User: The surface this antibody Fv covers on an archaeal Roadblock/LAMTOR2 domain-containing protein combines loops, helices and a little strand.

Target: MADFAAIESILSEIERNEGVQNCVLVSLAGSFLAGTAPKGVYVDTFASMFAVVIGSADTVAAELKEGLHSVVISTSGGKCLVVRTGRKTVLALRLPASADPGKVEAAIEKYIPRIEESL

Starting design: VH: EVQLVESGGGLVQPGGSLRLSCAASGFTFDDYRMHWVRQATGKGLEWVSGINEYGRTRYPDSVKGRFTISRENAKNSLYLQMNSLRAGDTAVYYCARLYFDGFQGYFAMDVWGQGTTVTVSS VL: DIQMTQSPSTLSASVGDRVTITCRASQSILFFLAWYQQKPGKAPKLLIYKVNILQSGVPSRFSGSGSGTEFTLTISSLQPDDFATYYCKQSYPPYTFGQGTKVEIK

Predicted complex (target, then binder):
């Protein structure tokens, strides 16, 4: 089974070091694995929606004959960056509206192997 | 065919312990979230525990600290360790598989076992 | 915890009747609502998930509707196989079920 204490530590490190407001690790089966959701949000249903978002985005990329890198959701309150962290997992990162999702995506690449090792 | 078979129910005194098992077959057990749901005689259904495919567990306040859900993927088995049992824990305990519809973004308990009966009586 | 209240608690009906069961949530659950059927001595069986999507093998006489806090299960023409107890369930942990609606033969 996954080492949730190790994963939670890595997610906390991302939040401290990379300008991320919250992050949530989820499986493509819609399971919450680790992290924190924004205030007032039910983490399990929030997590399941990101699995659908990534699955749909993968389908779009496949029709274009391209590989999916990430998904950015822009809202009135900010941004959510969703990136794949393993074969069956994704990381969803809550960002301020001013953030550059491309810079954040690059900055978190170093954490992805560490997360995958703990799964 | 997908099947879940519970076992381990019985008569136990208040304060006692009991371990329930659920044997799964006909599907890739490792990939599914699993749950325990109980039903007292003549009463409705009450969710009592869940464990996801990566081992993260959840409990309602009524059993938190007393019940421990676990899984043994190599044996296609789900477990519920019940400690500090009370009369209010008397029920039929069902094992249930959680199905995730990745197109709809929804999950529901699509397969249930037949249940195993726990009676807590002084 | 989110409380789920079903009405009526018991319903008497004849074969061929249109049957409606209501489920109310104590706060919005959006579309995170499922319906289960249970016959005496048997485990529950999933009927409908996400308010209105029929589980495979469920007859088309079953339908669901609603959103937010008010939800309805409808059986358009009751059949002998449909005499059972019906439960709604919301999917925000901790998961909670309605108290059940027993549909009996009149």
């Amino acid at each position: 089974m996954a080492d949730f204490a190790a994963i939670e530590s890595i997610l906390s490190e991302i939040e401290r070091n990379e300008g991320v407001q919250n992050c949530v690790l989820v499986s493509l089966a819609g399971s919450f694995l680790a992290g924190t959701a924004p205030k007032g949000v039910y983490v399990d249903t929030f997590a399941s929606m990101f699995a659908v978002v990534i699955g749909s985005a993968d389908t779009v990329a496949a029709e274009l004959k391209e590989g999916l890198h990430s998904v950015v959701i822009s809202t009135s309150g900010g941004k959510c960056l969703v990136v794949r962290t393993g074969r069956k997992t994704v990381l969803a990162l809550r960002l301020p509206a001013s953030a550059d999702p491309g810079k954040v995506e690059a900055a978190i690449e170093k954490y992805i192997p560490r997360i995958e090792e703990s799964l | 065919e997908v099947q879940l078979v519970e076992s381990g129910g019985g008569l136990v005194q208040p304060g006692g312990s009991l371990r329930l098992s659920c044997a799964a077959s006909g599907f890739t057990f490792d990939d599914y979230r699993m749950h325990w749901v109980r039903q007292a005689t003549g009463k409705g259904l009450e969710w009592v525990s869940g464990i996801n495919e990566y081992g993260r567990t959840r409990y309602p306040d009524s059993v938190k600290g007393r019940f421990t859900i676990s899984r043994e993927n190599a044996k296609n088995s789900l477990y519920l360790q019940m400690n500090s049992l009370r009369a209010g824990d008397t029920a039929v305990y069902y094992c249930a598989r959680l199905y995730f519809d990745g197109f709809q973004g929804y999950f529901a308990m699509d397969v249930w076992g037949q249940g195993t009966t726990v009676t807590v009586s002084s | 915890d989110i409380q789920m209240t079903q009405s009526p608690s018991t319903l008497s009906a004849s074969v061929g009747d249109r049957v409606t069961i209501t489920c109310r949530a104590s706060q919005s659950i959006l579309f995170f609502l499922a319906w289960y059927q249970q016959k005496p001595g048997k485990a529950p069986k999933l009927l409908i998930y996400k308010v209105n999507i029929l589980q495979s093998g469920v007859p088309s006489r079953f339908s669901g509707s609603g959103s937010g806090t008010e939800f309805t299960l409808t059986i358009s023409s009751l059949q002998p196989d449909d005499f059972a107890t019906y439960y709604c369930k919301q999917s925000y942990p901790p998961y909670t079920f309605g108290q059940g609606t027993k549909v009996e033969i009149k």

Expert: It includes a hydrophobic patch around Phe4 and Leu33, the Ala29–Phe32 loop, and a stretch from Tyr42 to Ala51. Numbering is sequential along each chain; binder residues are labelled heavy or light, and unlabelled ones are the target's. All structures and binding changes here are computed predictions, not observations.

User: Light Tyr92 rests against Tyr42 and Thr45. Does asparagine in its place compromise recognition?

Expert: No, predicted recognition improves, and this candidate becomes the parent, the design to beat. The asparagine still touches Tyr42 and adds a hydrogen bond to Thr45, whose hydroxyl probably suits a compact polar partner.

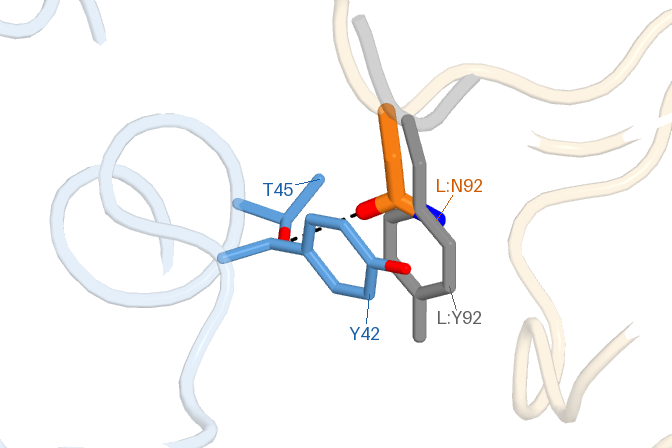
Asparagine in place of light Tyr92 near Tyr42 and Thr45, with the old side chain gray, the new one orange and the target blue. The close-ups each come from a single predicted structure, whose polar contacts are dashed; a bond that most other predictions lack is treated as absent in the text.

User: Heavy Arg58 forms a salt bridge with Asp44, which light Pro93 also touches. With glutamine and glycine in their respective places, should we expect improvement?

Expert: Yes, improvement is expected, and both mutations carry forward. The glutamine hydrogen-bonds to Tyr42 and Asp44. The glycine makes little contact, but light Pro94 now meets Tyr42, perhaps because the loop resettles. Neither mutation can be credited separately.

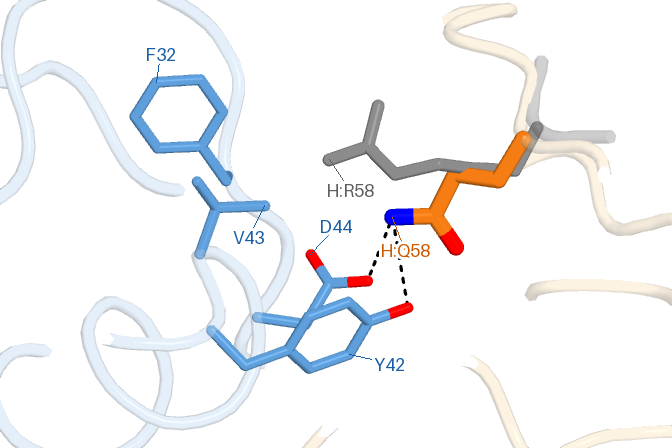
Glutamine in place of heavy Arg58, near Tyr42 and Asp44.

User: Heavy Asn52 touches Ser31 and bonds to the Phe32 backbone. Heavy Arg56 lies against Phe4, Phe32 and Leu33, bonding to the Leu33 backbone. What do leucine at 52 and tyrosine at 56 do to binding?

Expert: They weaken predicted binding greatly. The leucine keeps only Ser31 and the tyrosine only Phe4. Losing both backbone hydrogen bonds is the likely cost.

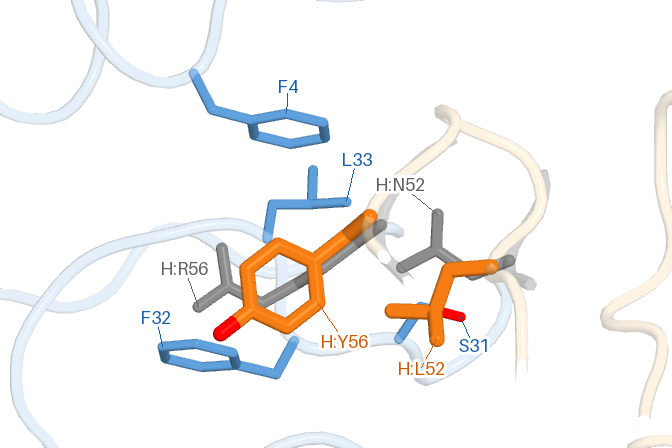
Leucine in place of heavy Asn52 and tyrosine in place of heavy Arg56, near Phe4, Ser31, Phe32 and Leu33.

User: Heavy Tyr54 contacts Ala2, Ser27, Leu33 and Leu119, and its backbone bonds to that of Ala2. Evaluate phenylalanine in its place.

Expert: It probably matches the parent, which stays. The ring keeps those contacts and adds Phe4 and Thr89, so the hydroxyl seems dispensable.

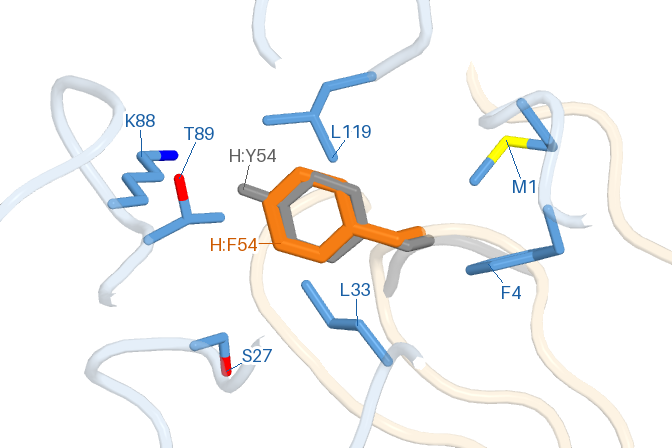
Phenylalanine in place of heavy Tyr54, near Phe4, Ser27, Leu33 and Leu119.

User: Heavy Phe100 covers Ala29, Gly30, Ser48 and Ala51, while light Asn92 bonds to Thr45. Will isoleucine at 100 and serine at 92 engage the target more strongly?

Expert: No, far less strongly, by prediction. The isoleucine reaches only Ala29, and the serine just grazes Tyr42 and Thr45. Lost packing and the lost hydrogen bond may both contribute.

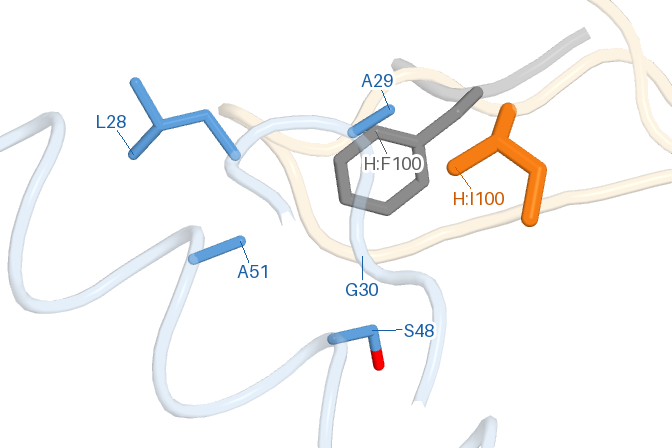
Isoleucine in place of heavy Phe100, near Ala29, Gly30, Ser48 and Ala51.

User: Heavy Phe107 leans on Asp44. What does tyrosine in its place do to affinity?

Expert: Nothing meaningful; predicted affinity holds steady, and the parent remains. The tyrosine retains Asp44 and hydrogen-bonds to Thr45, which may only repay the cost of taking its hydroxyl out of water.

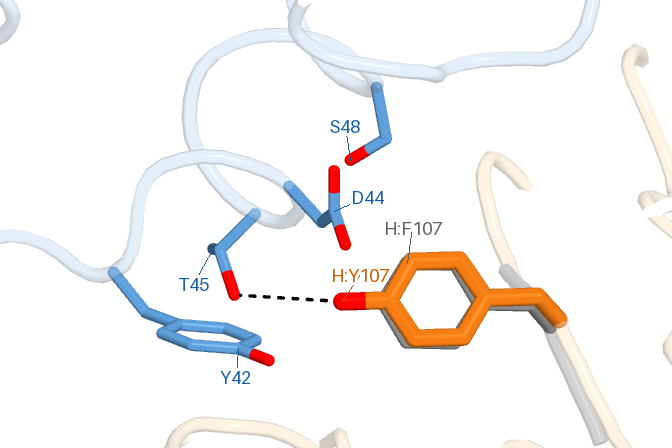
Tyrosine in place of heavy Phe107, near Asp44 and Thr45.

User: Heavy Tyr54 sits by Leu33 and Leu119, and heavy Gln58 bonds to Tyr42 and Asp44. Do phenylalanine at 54 and tyrosine at 58 compromise recognition?

Expert: Yes, predicted recognition suffers. The phenylalanine packs as it does alone, where it is neutral, so suspicion falls on the tyrosine. That bulkier residue bonds to Asp44 but loses Tyr42.

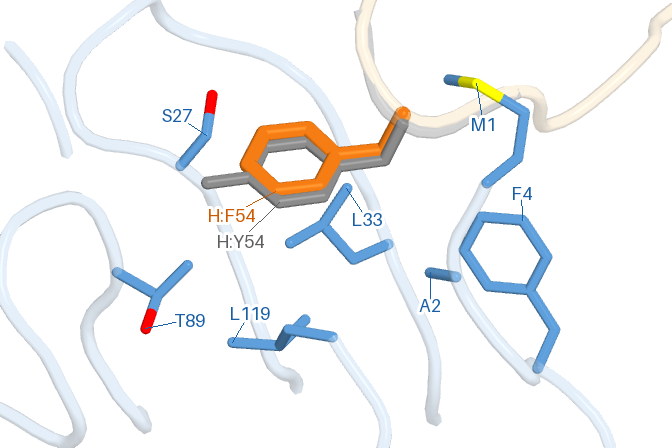
Phenylalanine in place of heavy Tyr54, near Ala2, Phe4, Leu33 and Leu119.

User: Light Ser91 only brushes Tyr42 and Thr45. With aspartate in its place, should the binder improve?

Expert: No, expect a decline. The aspartate is equally peripheral, so its own contacts explain little. Elsewhere, light Phe32 loses Met49 and heavy Arg33 loses Ala29, suggesting an indirect disturbance.

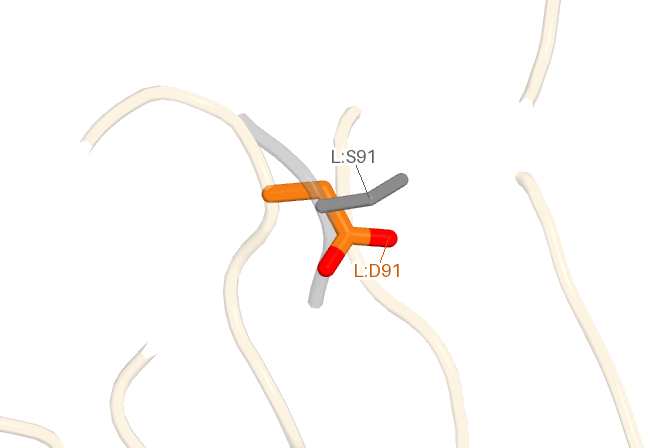
Aspartate in place of light Ser91, with no target residue near enough to draw.

User: Heavy Arg33 bonds to the Ala29 backbone, touches Ser31 and forms a salt bridge with Asp44. Heavy Glu53 bonds to Ser27 and Ser31. What do glutamine at 33 and aspartate at 53 do to binding?

Expert: Nothing notable; modelled binding holds steady, so the parent stays. Each new residue hydrogen-bonds only to Ser31, the shorter aspartate apparently falling short of Ser27. The mutations could both be neutral or could cancel.

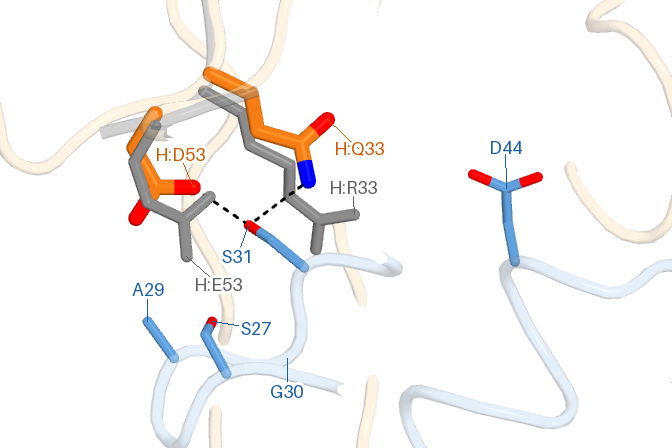
Glutamine in place of heavy Arg33 and aspartate in place of heavy Glu53, near Ser27, Ala29, Ser31 and Asp44.

User: Heavy Asn52 contacts Ser31 and the Phe32 backbone, while light Tyr95 scarcely reaches Tyr42. Evaluate lysine at 52 with arginine at 95.

Expert: This candidate probably underperforms the parent. The lysine keeps both contacts and gains a salt bridge to Asp44, but heavy Gln58 loses its bond there. The arginine finds no lasting partner. Competition for Asp44 or the added positive charge could be responsible.

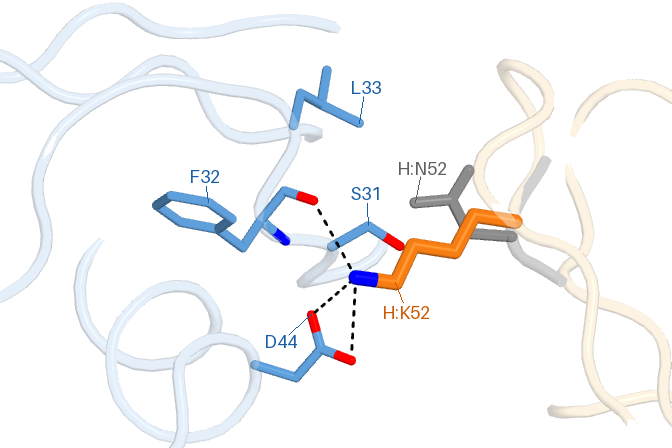
Lysine in place of heavy Asn52, near Ser31, Phe32 and Asp44.

User: Will threonine in place of heavy Asn52, that partner of Ser31 and Phe32, engage the target more strongly?

Expert: No, less strongly in the prediction. Threonine touches Ser31 but misses the Phe32 backbone bond. Polarity alone seems insufficient without the right reach and geometry.

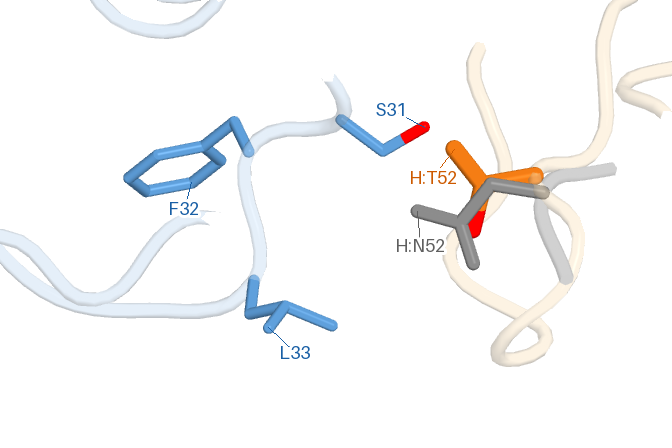
Threonine in place of heavy Asn52, near Ser31 and Phe32.

User: Heavy Phe100 spans Ala29, Gly30, Ser48 and Ala51. What does isoleucine alone in its place do to affinity?

Expert: It lowers predicted affinity, again leaving only the Ala29 contact. The drop is smaller than with serine at light 92 included, suggesting that the serine adds its own cost.

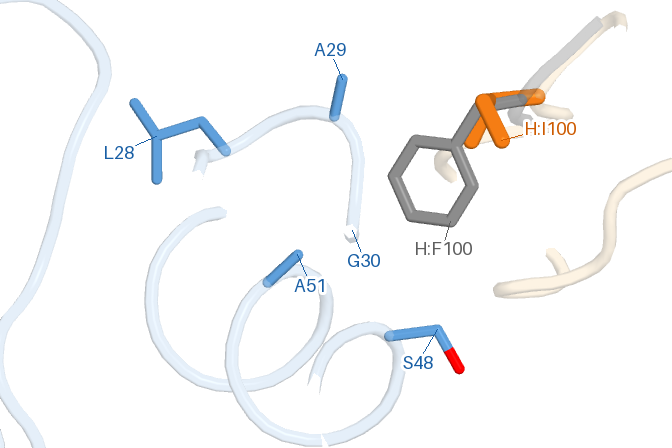
Isoleucine in place of heavy Phe100, near Ala29, Gly30, Ser48 and Ala51.

User: Does leucine in place of heavy Phe100, over that same patch, compromise recognition?

Expert: Yes, severely, according to the prediction. Leucine also touches just Ala29, and light Asn92 loses its bond to Thr45. These small target residues probably need a broad, flat ring to cover them.

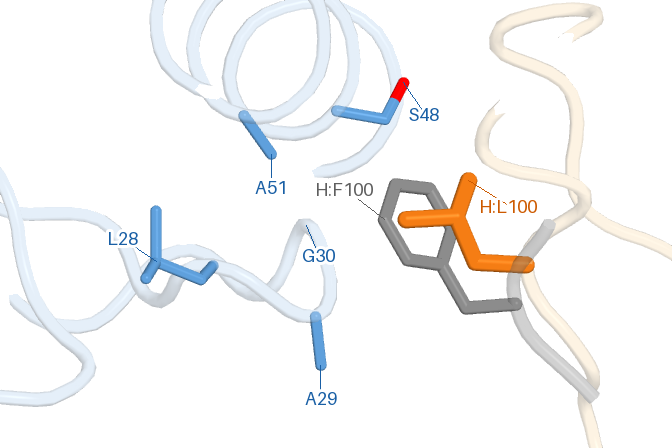
Leucine in place of heavy Phe100, near Ala29, Gly30, Ser48 and Ala51.

User: Light Asn92 hydrogen-bonds to Thr45. With lysine in its place, should we expect improvement?

Expert: No, a decline is expected. A backbone-to-backbone bond with Tyr42 appears, but the Thr45 bond goes. The long, charged chain is probably a poorer match for that hydroxyl than a short amide.

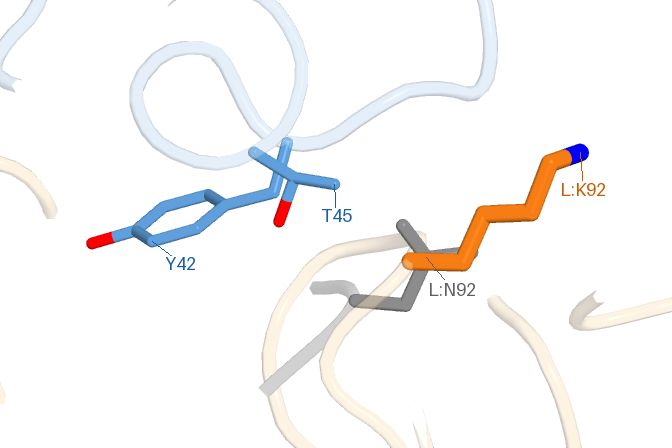
Lysine in place of light Asn92, near Tyr42 and Thr45.

User: Heavy Arg56 lies along Phe4, Phe32 and Leu33 and bonds to the Leu33 backbone. What does threonine in its place do to binding?

Expert: It sharply weakens predicted binding. Threonine hardly reaches any of them, and heavy Tyr54 loses Ala2. Arginine's length likely lets it both cover hydrophobic surface and donate a backbone hydrogen bond.

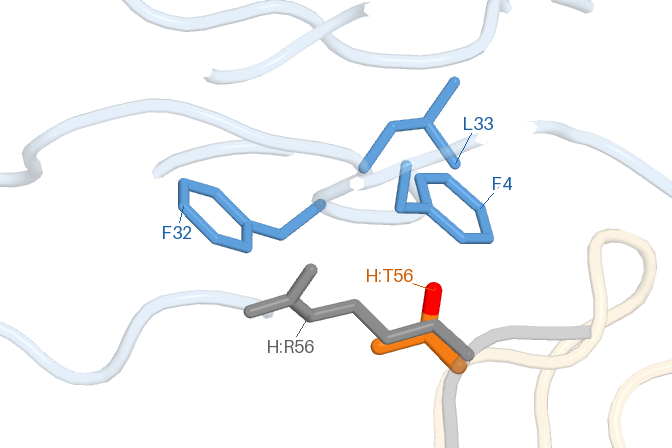
Threonine in place of heavy Arg56, near Phe4, Phe32 and Leu33.

User: Heavy Phe100 covers Ala29, Gly30, Ser48 and Ala51; light Ser91 grazes Tyr42 and Thr45. Evaluate asparagine at 100 with tyrosine at 91.

Expert: The pair probably underperforms the parent. The asparagine bonds to the Ala29 backbone but gives up the ring's packing, and the tyrosine gains no real contact. Lost coverage is a plausible cause, though the mutations aren't separated.

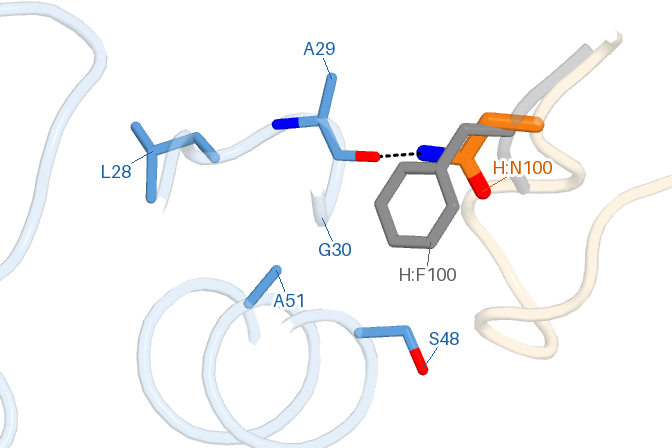
Asparagine in place of heavy Phe100, near Ala29, Gly30, Ser48 and Ala51.

User: Heavy Arg33 contacts Ala29, Ser31 and Asp44. Will glutamine alone in its place engage the target more strongly?

Expert: Yes, more strongly by prediction, making this the new parent. Glutamine hydrogen-bonds to Ser31, and heavy Phe107 shifts from Asp44 to Gly30. The contacts don't fully explain the gain; a neutral amide may be cheaper to bury than arginine. In the earlier pairing, aspartate at heavy 53 probably cancels the benefit.

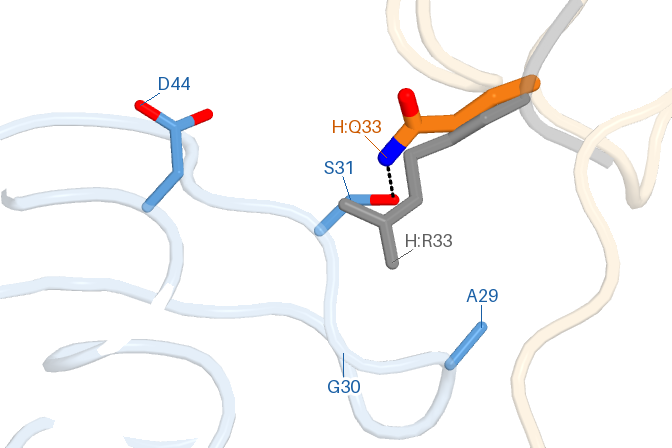
Glutamine in place of heavy Arg33, near Ala29, Ser31 and Asp44.

User: Which design is best overall?

Expert: That one, combining heavy Gln33 and Gln58 with light Asn92 and Gly93. It is predicted to be far better than the start, with a confidently modelled interface.

Final design: VH: EVQLVESGGGLVQPGGSLRLSCAASGFTFDDYQMHWVRQATGKGLEWVSGINEYGRTQYPDSVKGRFTISRENAKNSLYLQMNSLRAGDTAVYYCARLYFDGFQGYFAMDVWGQGTTVTVSS VL: DIQMTQSPSTLSASVGDRVTITCRASQSILFFLAWYQQKPGKAPKLLIYKVNILQSGVPSRFSGSGSGTEFTLTISSLQPDDFATYYCKQSNGPYTFGQGTKVEIK

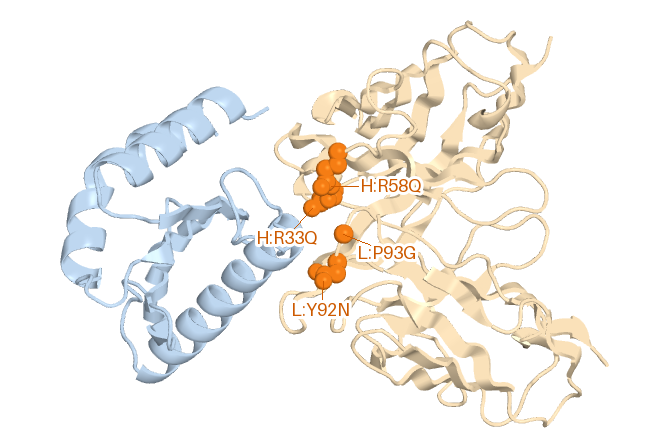
The final complex, with the target pale blue, the binder pale orange and the changed side chains as orange spheres.

User: What does this target want from a binder?

Expert: The predictions favor heavy Phe100 spread over Ala29, Gly30 and Ser48, heavy Arg56 across the Phe4 and Leu33 patch, and either tyrosine or phenylalanine at heavy 54 and 107. Heavy Asn52 suits the Phe32 backbone, and heavy Glu53 reaches both Ser27 and Ser31. Neutral amides do well at heavy 33 for Ser31, light 92 for Thr45 and, alongside light Gly93, heavy 58 for Asp44.

They disfavor giving up the ring at heavy 100, shortening heavy 56 or 53, losing the backbone bond at heavy 52, and placing aspartate at light 91 or lysine at light 92. A salt bridge to Asp44 appears unnecessary.